Researcher: The target is a minor tail protein, or possibly one domain of it. The site is a helical stretch near the C-terminus, together with the loop that follows.

The target sequence: MSELVYRAKASLEGTTPGPWQVVGYGNIQPETVGEHPPIGKIYGKGNQQFIAAARQLVPELISEIEALEWTLAKVTASWKRLLAAGATDE

The starting design, a 91-residue minibinder: SALSLTVILIAIALHGILEAIQTIVIRKYKKTKRKVKKGGSKKDKRKLKKLGRVIKENAEDIKDVKEFIKKRIKKHEAEEAAEAAAEAAAQ

Modelled complex:
Amino acid sequence: MSELVYRAKASLEGTTPGPWQVVGYGNIQPETVGEHPPIGKIYGKGNQQFIAAARQLVPELISEIEALEWTLAKVTASWKRLLAAGATDE
Amino acid sequence: SALSLTVILIAIALHGILEAIQTIVIRKYKKTKRKVKKGGSKKDKRKLKKLGRVIKENAEDIKDVKEFIKKRIKKHEAEEAAEAAAEAAAQ
Repeated sequence: MSELVYRAKASLEGTTPGPWQVVGYGNIQPETVGEHPPIGKIYGKGNQQFIAAARQLVPELISEIEALEWTLAKVTASWKRLLAAGATDE
Repeated sequence: SALSLTVILIAIALHGILEAIQTIVIRKYKKTKRKVKKGGSKKDKRKLKKLGRVIKENAEDIKDVKEFIKKRIKKHEAEEAAEAAAEAAAQ
């Protein structure tokens, strides 16, 4: 598993479940009203939008990377099987 | 999204590599099978059984990757169709 994916997953542990949204004057909170406390206040509209979006984007990027790693693992396993079967032939 | 399409294209290429590997294994299997028919050794018979197992395992992986690609293509096409419909409705 790549170090990047490990670190990304670790950064999500203990965080409030997403999706997140911006409400009022820069307050970040989960879209599920009443289940969790607000996360905090962020200054700057661009910063607010990025932080709220990131809680969904990070898991989505992880999912795409894991799909690639799964597929690559299939090819790697197939290659290893070929080498193991053919190593004594040549 | 552009990342989703890239993942699909890479998976297609990897599927092609799986098929190429399987072709090689099948060629070795057929060659070994002929040796066994001509009075092959105990070692040749064990190699034939091992290659048969590899063919089966590779075939399962090839099937899994193909099904994954089909699902991702359908998802990507549905997402593009939904975006196009939404854009048209907004105009």

How do they meet?

Modeller: All structures and binding outcomes here come from computation, not measurement. Two binder helices lie along the target. The first sets hydrophobic side chains against target residues such as L68, V75 and L82, while the second meets W70, K74 and R81. Each step is compared with the parent, the top-ranked design at that point.

Researcher: What does I to L at position 21 do? The binder's I21 rests against target S78 and W79.

Modeller: Predicted affinity is essentially unchanged. Leucine touches the same residues, so branching seems to matter little here. The parent stays.

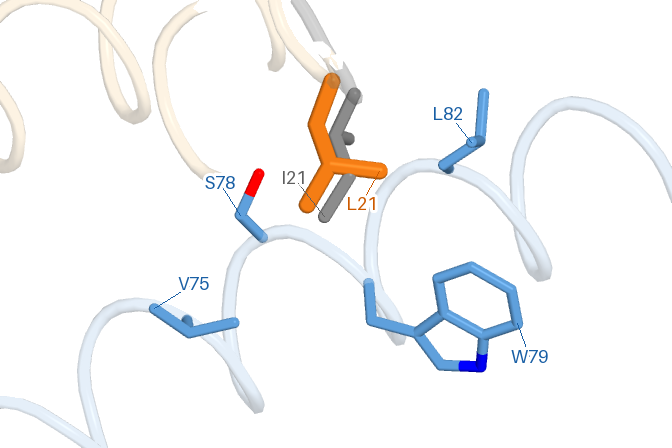
I to L at position 21 near target V75, S78, W79 and L82, with the old side chain gray, the new one orange and target residues blue. These views use one predicted model apiece and draw its polar contacts as dashes; the text follows the consensus of the predictions, so the two can differ.

Researcher: And F to Y at position 68, where the binder's ring lies against target A67 and W70?

Modeller: The predicted effect is neutral. Tyrosine keeps those contacts, and its hydroxyl apparently adds nothing. F68 remains.

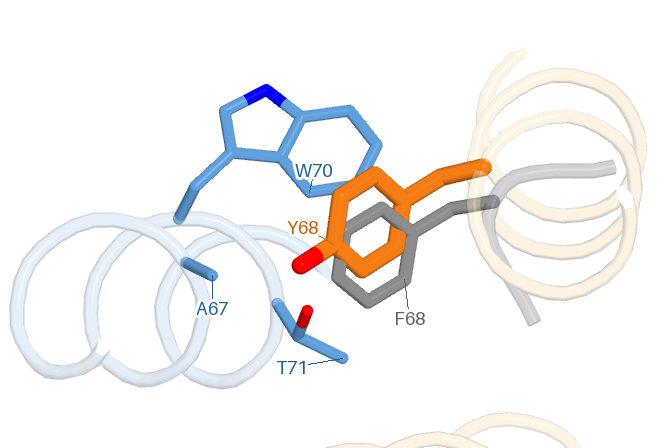
F to Y at position 68, with target A67, W70 and T71.

Researcher: The binder's K50 touches target A85. What about K to Q at position 50?

Modeller: It ranks level with the parent and is not kept. Glutamine still touches A85 and hydrogen-bonds to the backbone of target A84, but binder V25 loses target L82. Gain and loss may cancel.

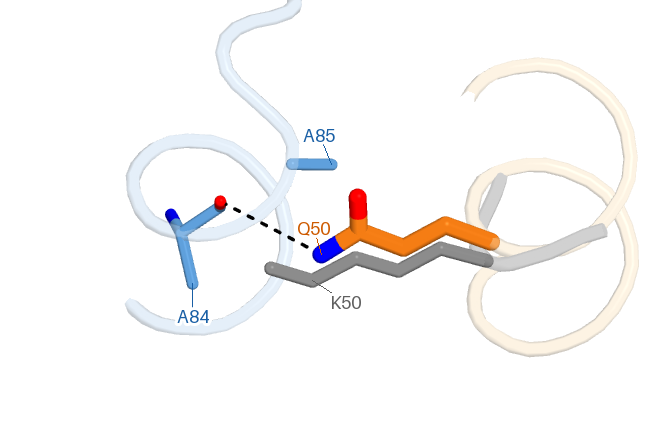
K to Q at position 50, beside target A84 and A85.

Researcher: How does V to W at position 65 fare? That valine nestles among target W70, T71 and K74.

Modeller: Predicted affinity is far lower, and the mutation is dropped. The binder can no longer be placed reliably. Tryptophan is probably too bulky for the space.

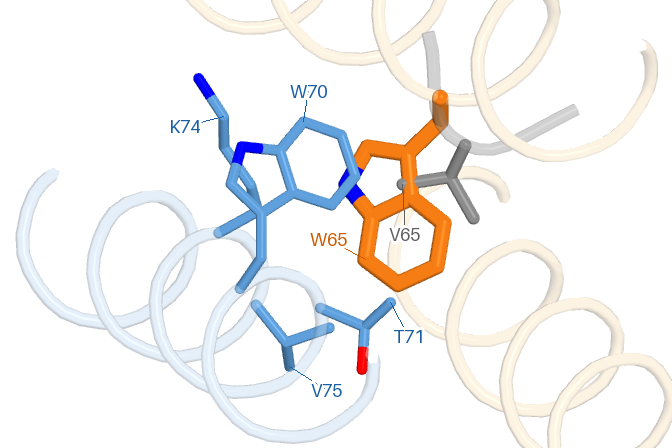
V to W at position 65, among target W70, T71, K74 and V75.

Researcher: And V to L at position 65, starting from the same contacts?

Modeller: That is predicted to weaken binding too, though less severely. The binding mode is again uncertain. Both replacements are larger than valine, which suggests a tight space, and V65 stays.

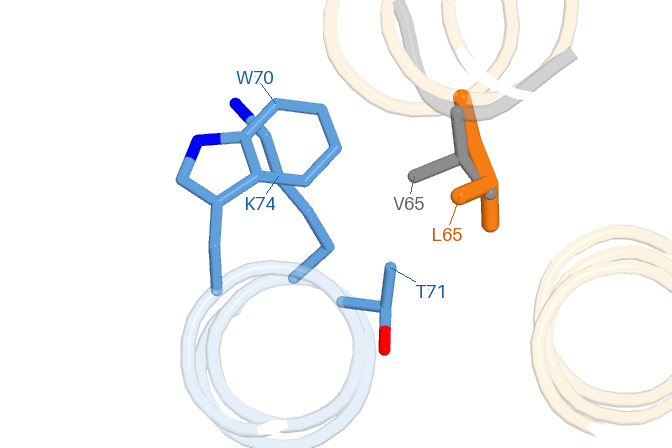
V to L at position 65, with target W70, T71 and K74.

Researcher: Next come L to I at position 18 and E to D at position 57 together. Binder L18 contacts target K74 and V75, and E57 forms a salt bridge with target R81.

Modeller: The pair leaves predicted affinity about where it was, so the parent stands. Isoleucine keeps both partners. The shorter aspartate touches R81 without the salt bridge, while binder V25 loses target L82 and binder V65 loses target T71. Those contacts may be individually modest.

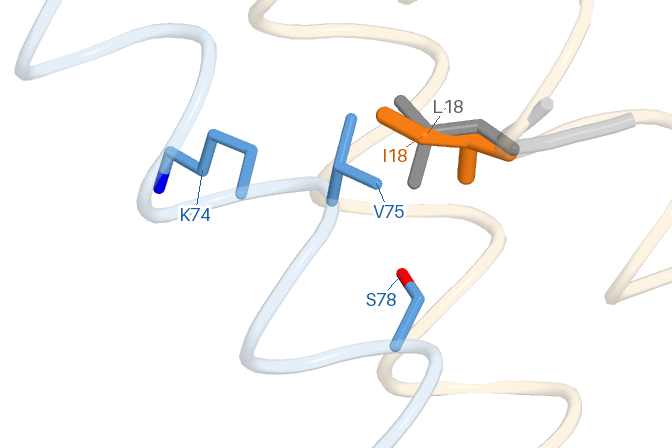
L to I at position 18, near target K74, V75 and S78.

Researcher: Binder K28 only grazes target L82 and G86. What happens with K to R at position 28?

Modeller: No real change in affinity is expected, and it is not adopted. Arginine makes a salt bridge with target D89, but an exposed charge pair often gains little over contact with water.

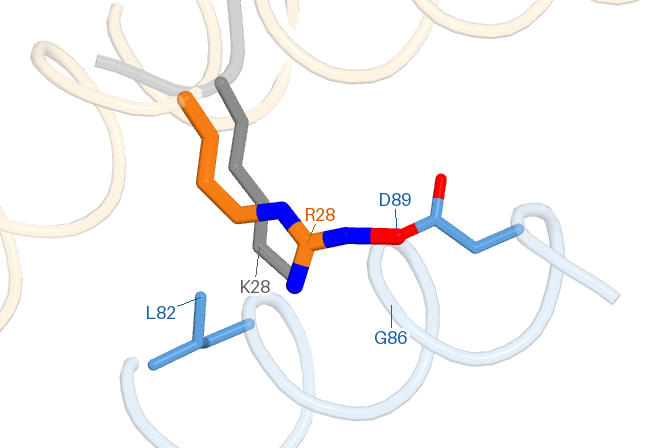
K to R at position 28, with target L82, G86 and D89.

Researcher: What about D to P at position 61 with F to N at position 68? Binder D61 forms salt bridges with target K74 and R81, and F68 covers target A67 and W70.

Modeller: The predicted effect is strongly negative, so both are discarded. No dependable pose emerges. Proline removes the charge and tends to break helices, while asparagine gives up the aromatic surface. Either or both could be responsible.

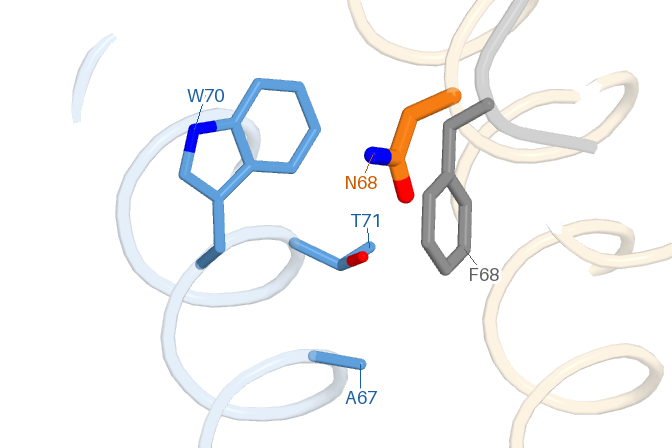
F to N at position 68, beside target A67, W70 and T71.

Researcher: And K to A at position 28, replacing the lysine that brushes target L82 and G86?

Modeller: This is predicted to strengthen binding, and it becomes the parent. Alanine contacts target A87. Binder L51 now reaches A87 too, and binder K47 hydrogen-bonds to the backbone of target G86. A small side chain probably lets the target's loop settle closer than lysine or arginine allows.

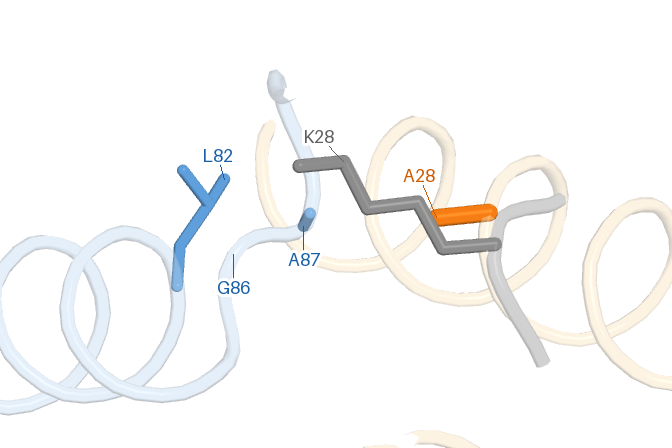
K to A at position 28, with target L82, G86 and A87.

Researcher: Does I to L at position 21 behave differently in this parent? I21 now touches target L82 as well as S78 and W79.

Modeller: Again the design ranks alongside its parent. Leucine preserves those contacts, presumably offering equivalent hydrophobic surface, and I21 is retained.

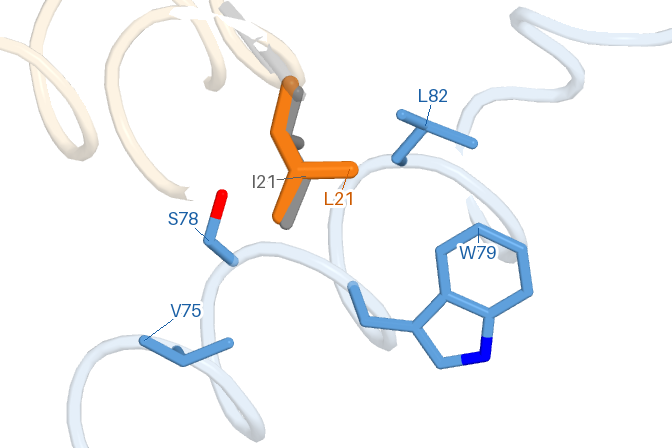
I to L at position 21, against target V75, S78, W79 and L82.

Researcher: What of K to V at position 47? That lysine lies against target G86 and hydrogen-bonds to its backbone.

Modeller: It is expected to reduce affinity sharply, so K47 stays. The complex has no well-defined pose. Valine lacks lysine's reach and hydrogen-bond donor and is less suited to helices, which may leave the target's loop unsecured.

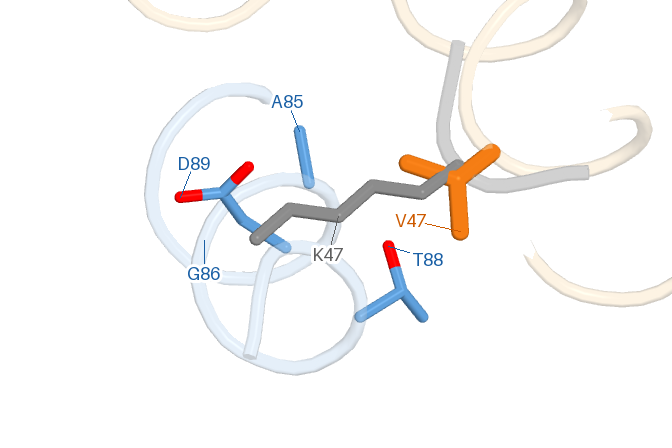
K to V at position 47, near target A85, G86, T88 and D89.

Researcher: Binder A11 makes only faint contact with target T71. How does A to I at position 11 do?

Modeller: Predicted affinity is higher, and the mutation is carried forward. Isoleucine fits against target A67 and T71, probably filling a gap alanine left and extending the first helix's hydrophobic stripe.

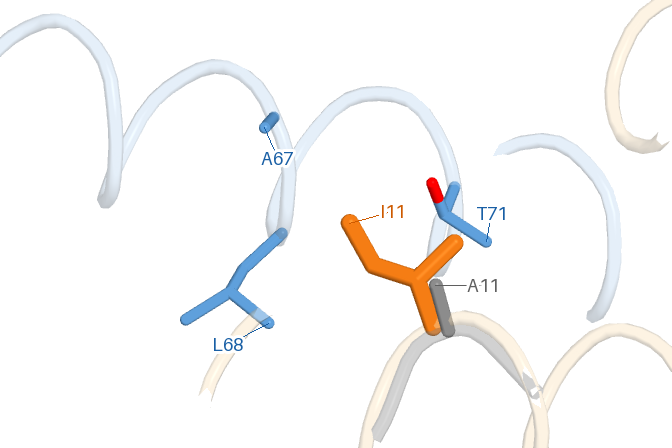
A to I at position 11, with target A67, L68 and T71.

Researcher: Now L to H at position 3, in the binder's N-terminal loop, where leucine just skims target L61?

Modeller: The predicted effect is negligible, leaving the parent in place. Histidine brushes target E64, and binder A2 meets target E60. These peripheral contacts seem too light to matter.

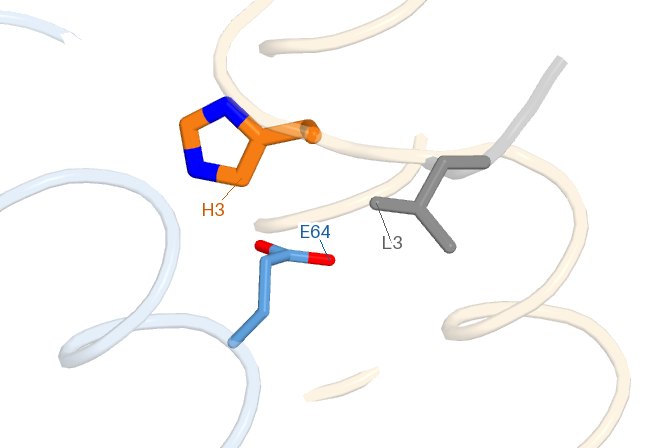
L to H at position 3 near target E64, with the old binder superimposed on the new pose.

Researcher: And E to L at position 57? The glutamate lies along target R81 and pairs with its charge.

Modeller: Binding is predicted to hold steady, and E57 stays. Leucine touches R81 without a salt bridge. As with aspartate earlier, this suggests the charge pairing is dispensable.

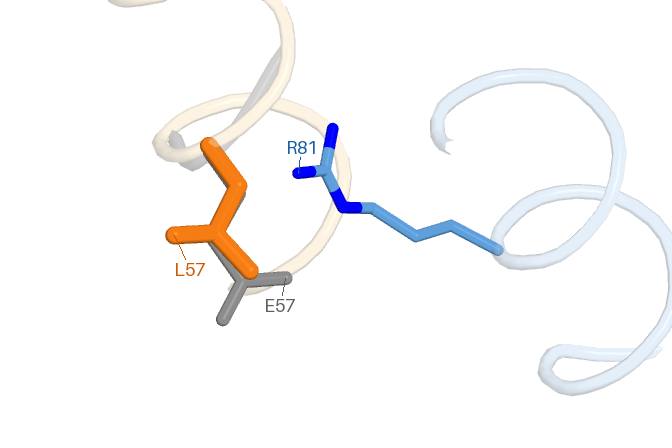
E to L at position 57, beside target R81.

Researcher: What about I to V at position 24 with L to N at position 51? Binder I24 touches target L82, and L51 sits against target A85 and A87.

Modeller: That design ranks lower and is set aside. Valine still reaches L82, but asparagine hardly meets A85. Binder V25 also loses L82, and binder K47 lets go of target G86. Less hydrophobic bulk probably loosens this end, though the mutations' shares cannot be separated.

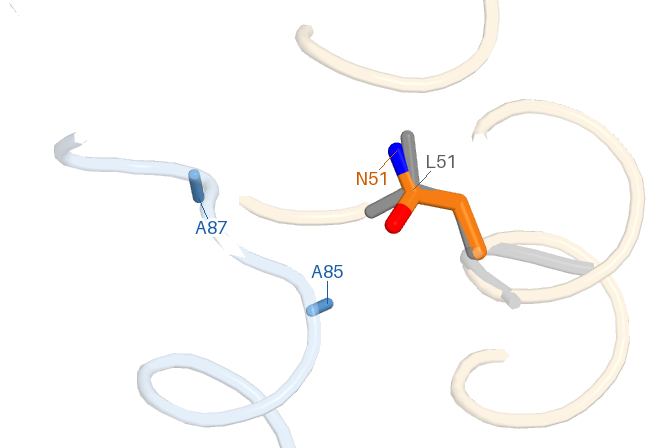
L to N at position 51, with target A85 and A87.

Researcher: And L to H at position 3 combined with R to M at position 72? Binder L3 skims target L61, while R72 forms a salt bridge with target E64 and touches A67.

Modeller: Together they are expected to enhance affinity, and both are kept. Histidine lies against target S63 and E64 and hydrogen-bonds to E64. Binder S4 also hydrogen-bonds to E64, through backbone and side chain, while methionine has no lasting target contact. Histidine alone was neutral, so removing the arginine may free E64 for the binder's N-terminus. Methionine was never tried alone, so the gain may need both.

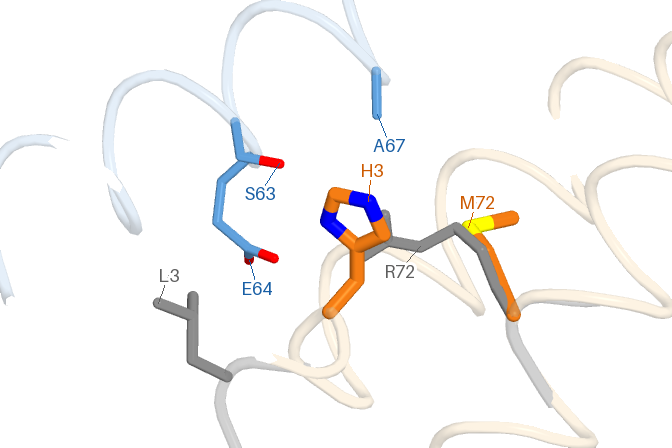
L to H at position 3 and R to M at position 72 near target S63, E64 and A67, with the old binder superimposed on the new pose.

Researcher: Which design comes out on top?

Modeller: That one, carrying H3, I11, A28 and M72. Its predicted affinity is far higher than the starting design's, and its interface is confidently modelled.

Its sequence: SAHSLTVILIIIALHGILEAIQTIVIRAYKKTKRKVKKGGSKKDKRKLKKLGRVIKENAEDIKDVKEFIKKMIKKHEAEEAAEAAAEAAAQ

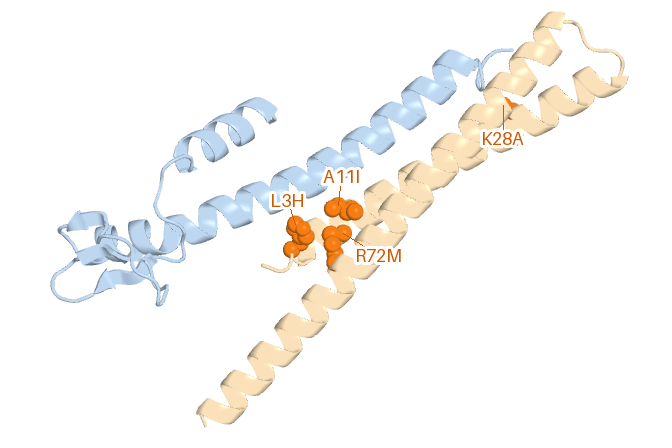
The final complex, with the target pale blue, the binder pale orange and side chains that differ from the start as orange spheres.

Researcher: So what does this target want from a binder?

Modeller: The predictions favor a continuous hydrophobic stripe along the target helix from A67 to L82, supplied by binder V7, I10, I11, L14, L18, I21, I24 and V25, with isoleucine preferred to alanine at 11. On the second helix, they favor compact valine at 65 and accept either phenylalanine or tyrosine at 68 beside target W70. Binder D61 pairs with target K74 and R81, though its contribution was never isolated.

Near the target's loop, they favor small alanine at binder position 28, lysine at 47 and probably a hydrophobic residue at 51. At the opposite end, they favor hydrogen bonds from binder H3 and S4 to target E64, with methionine replacing arginine at 72. Binder positions 21, 50 and 57 tolerate the substitutions tried.

The predictions argue against extra bulk at 65, valine at 47, proline at 61 combined with asparagine at 68, and valine at 24 combined with asparagine at 51. Here, close fit seems to count for more than an added salt bridge.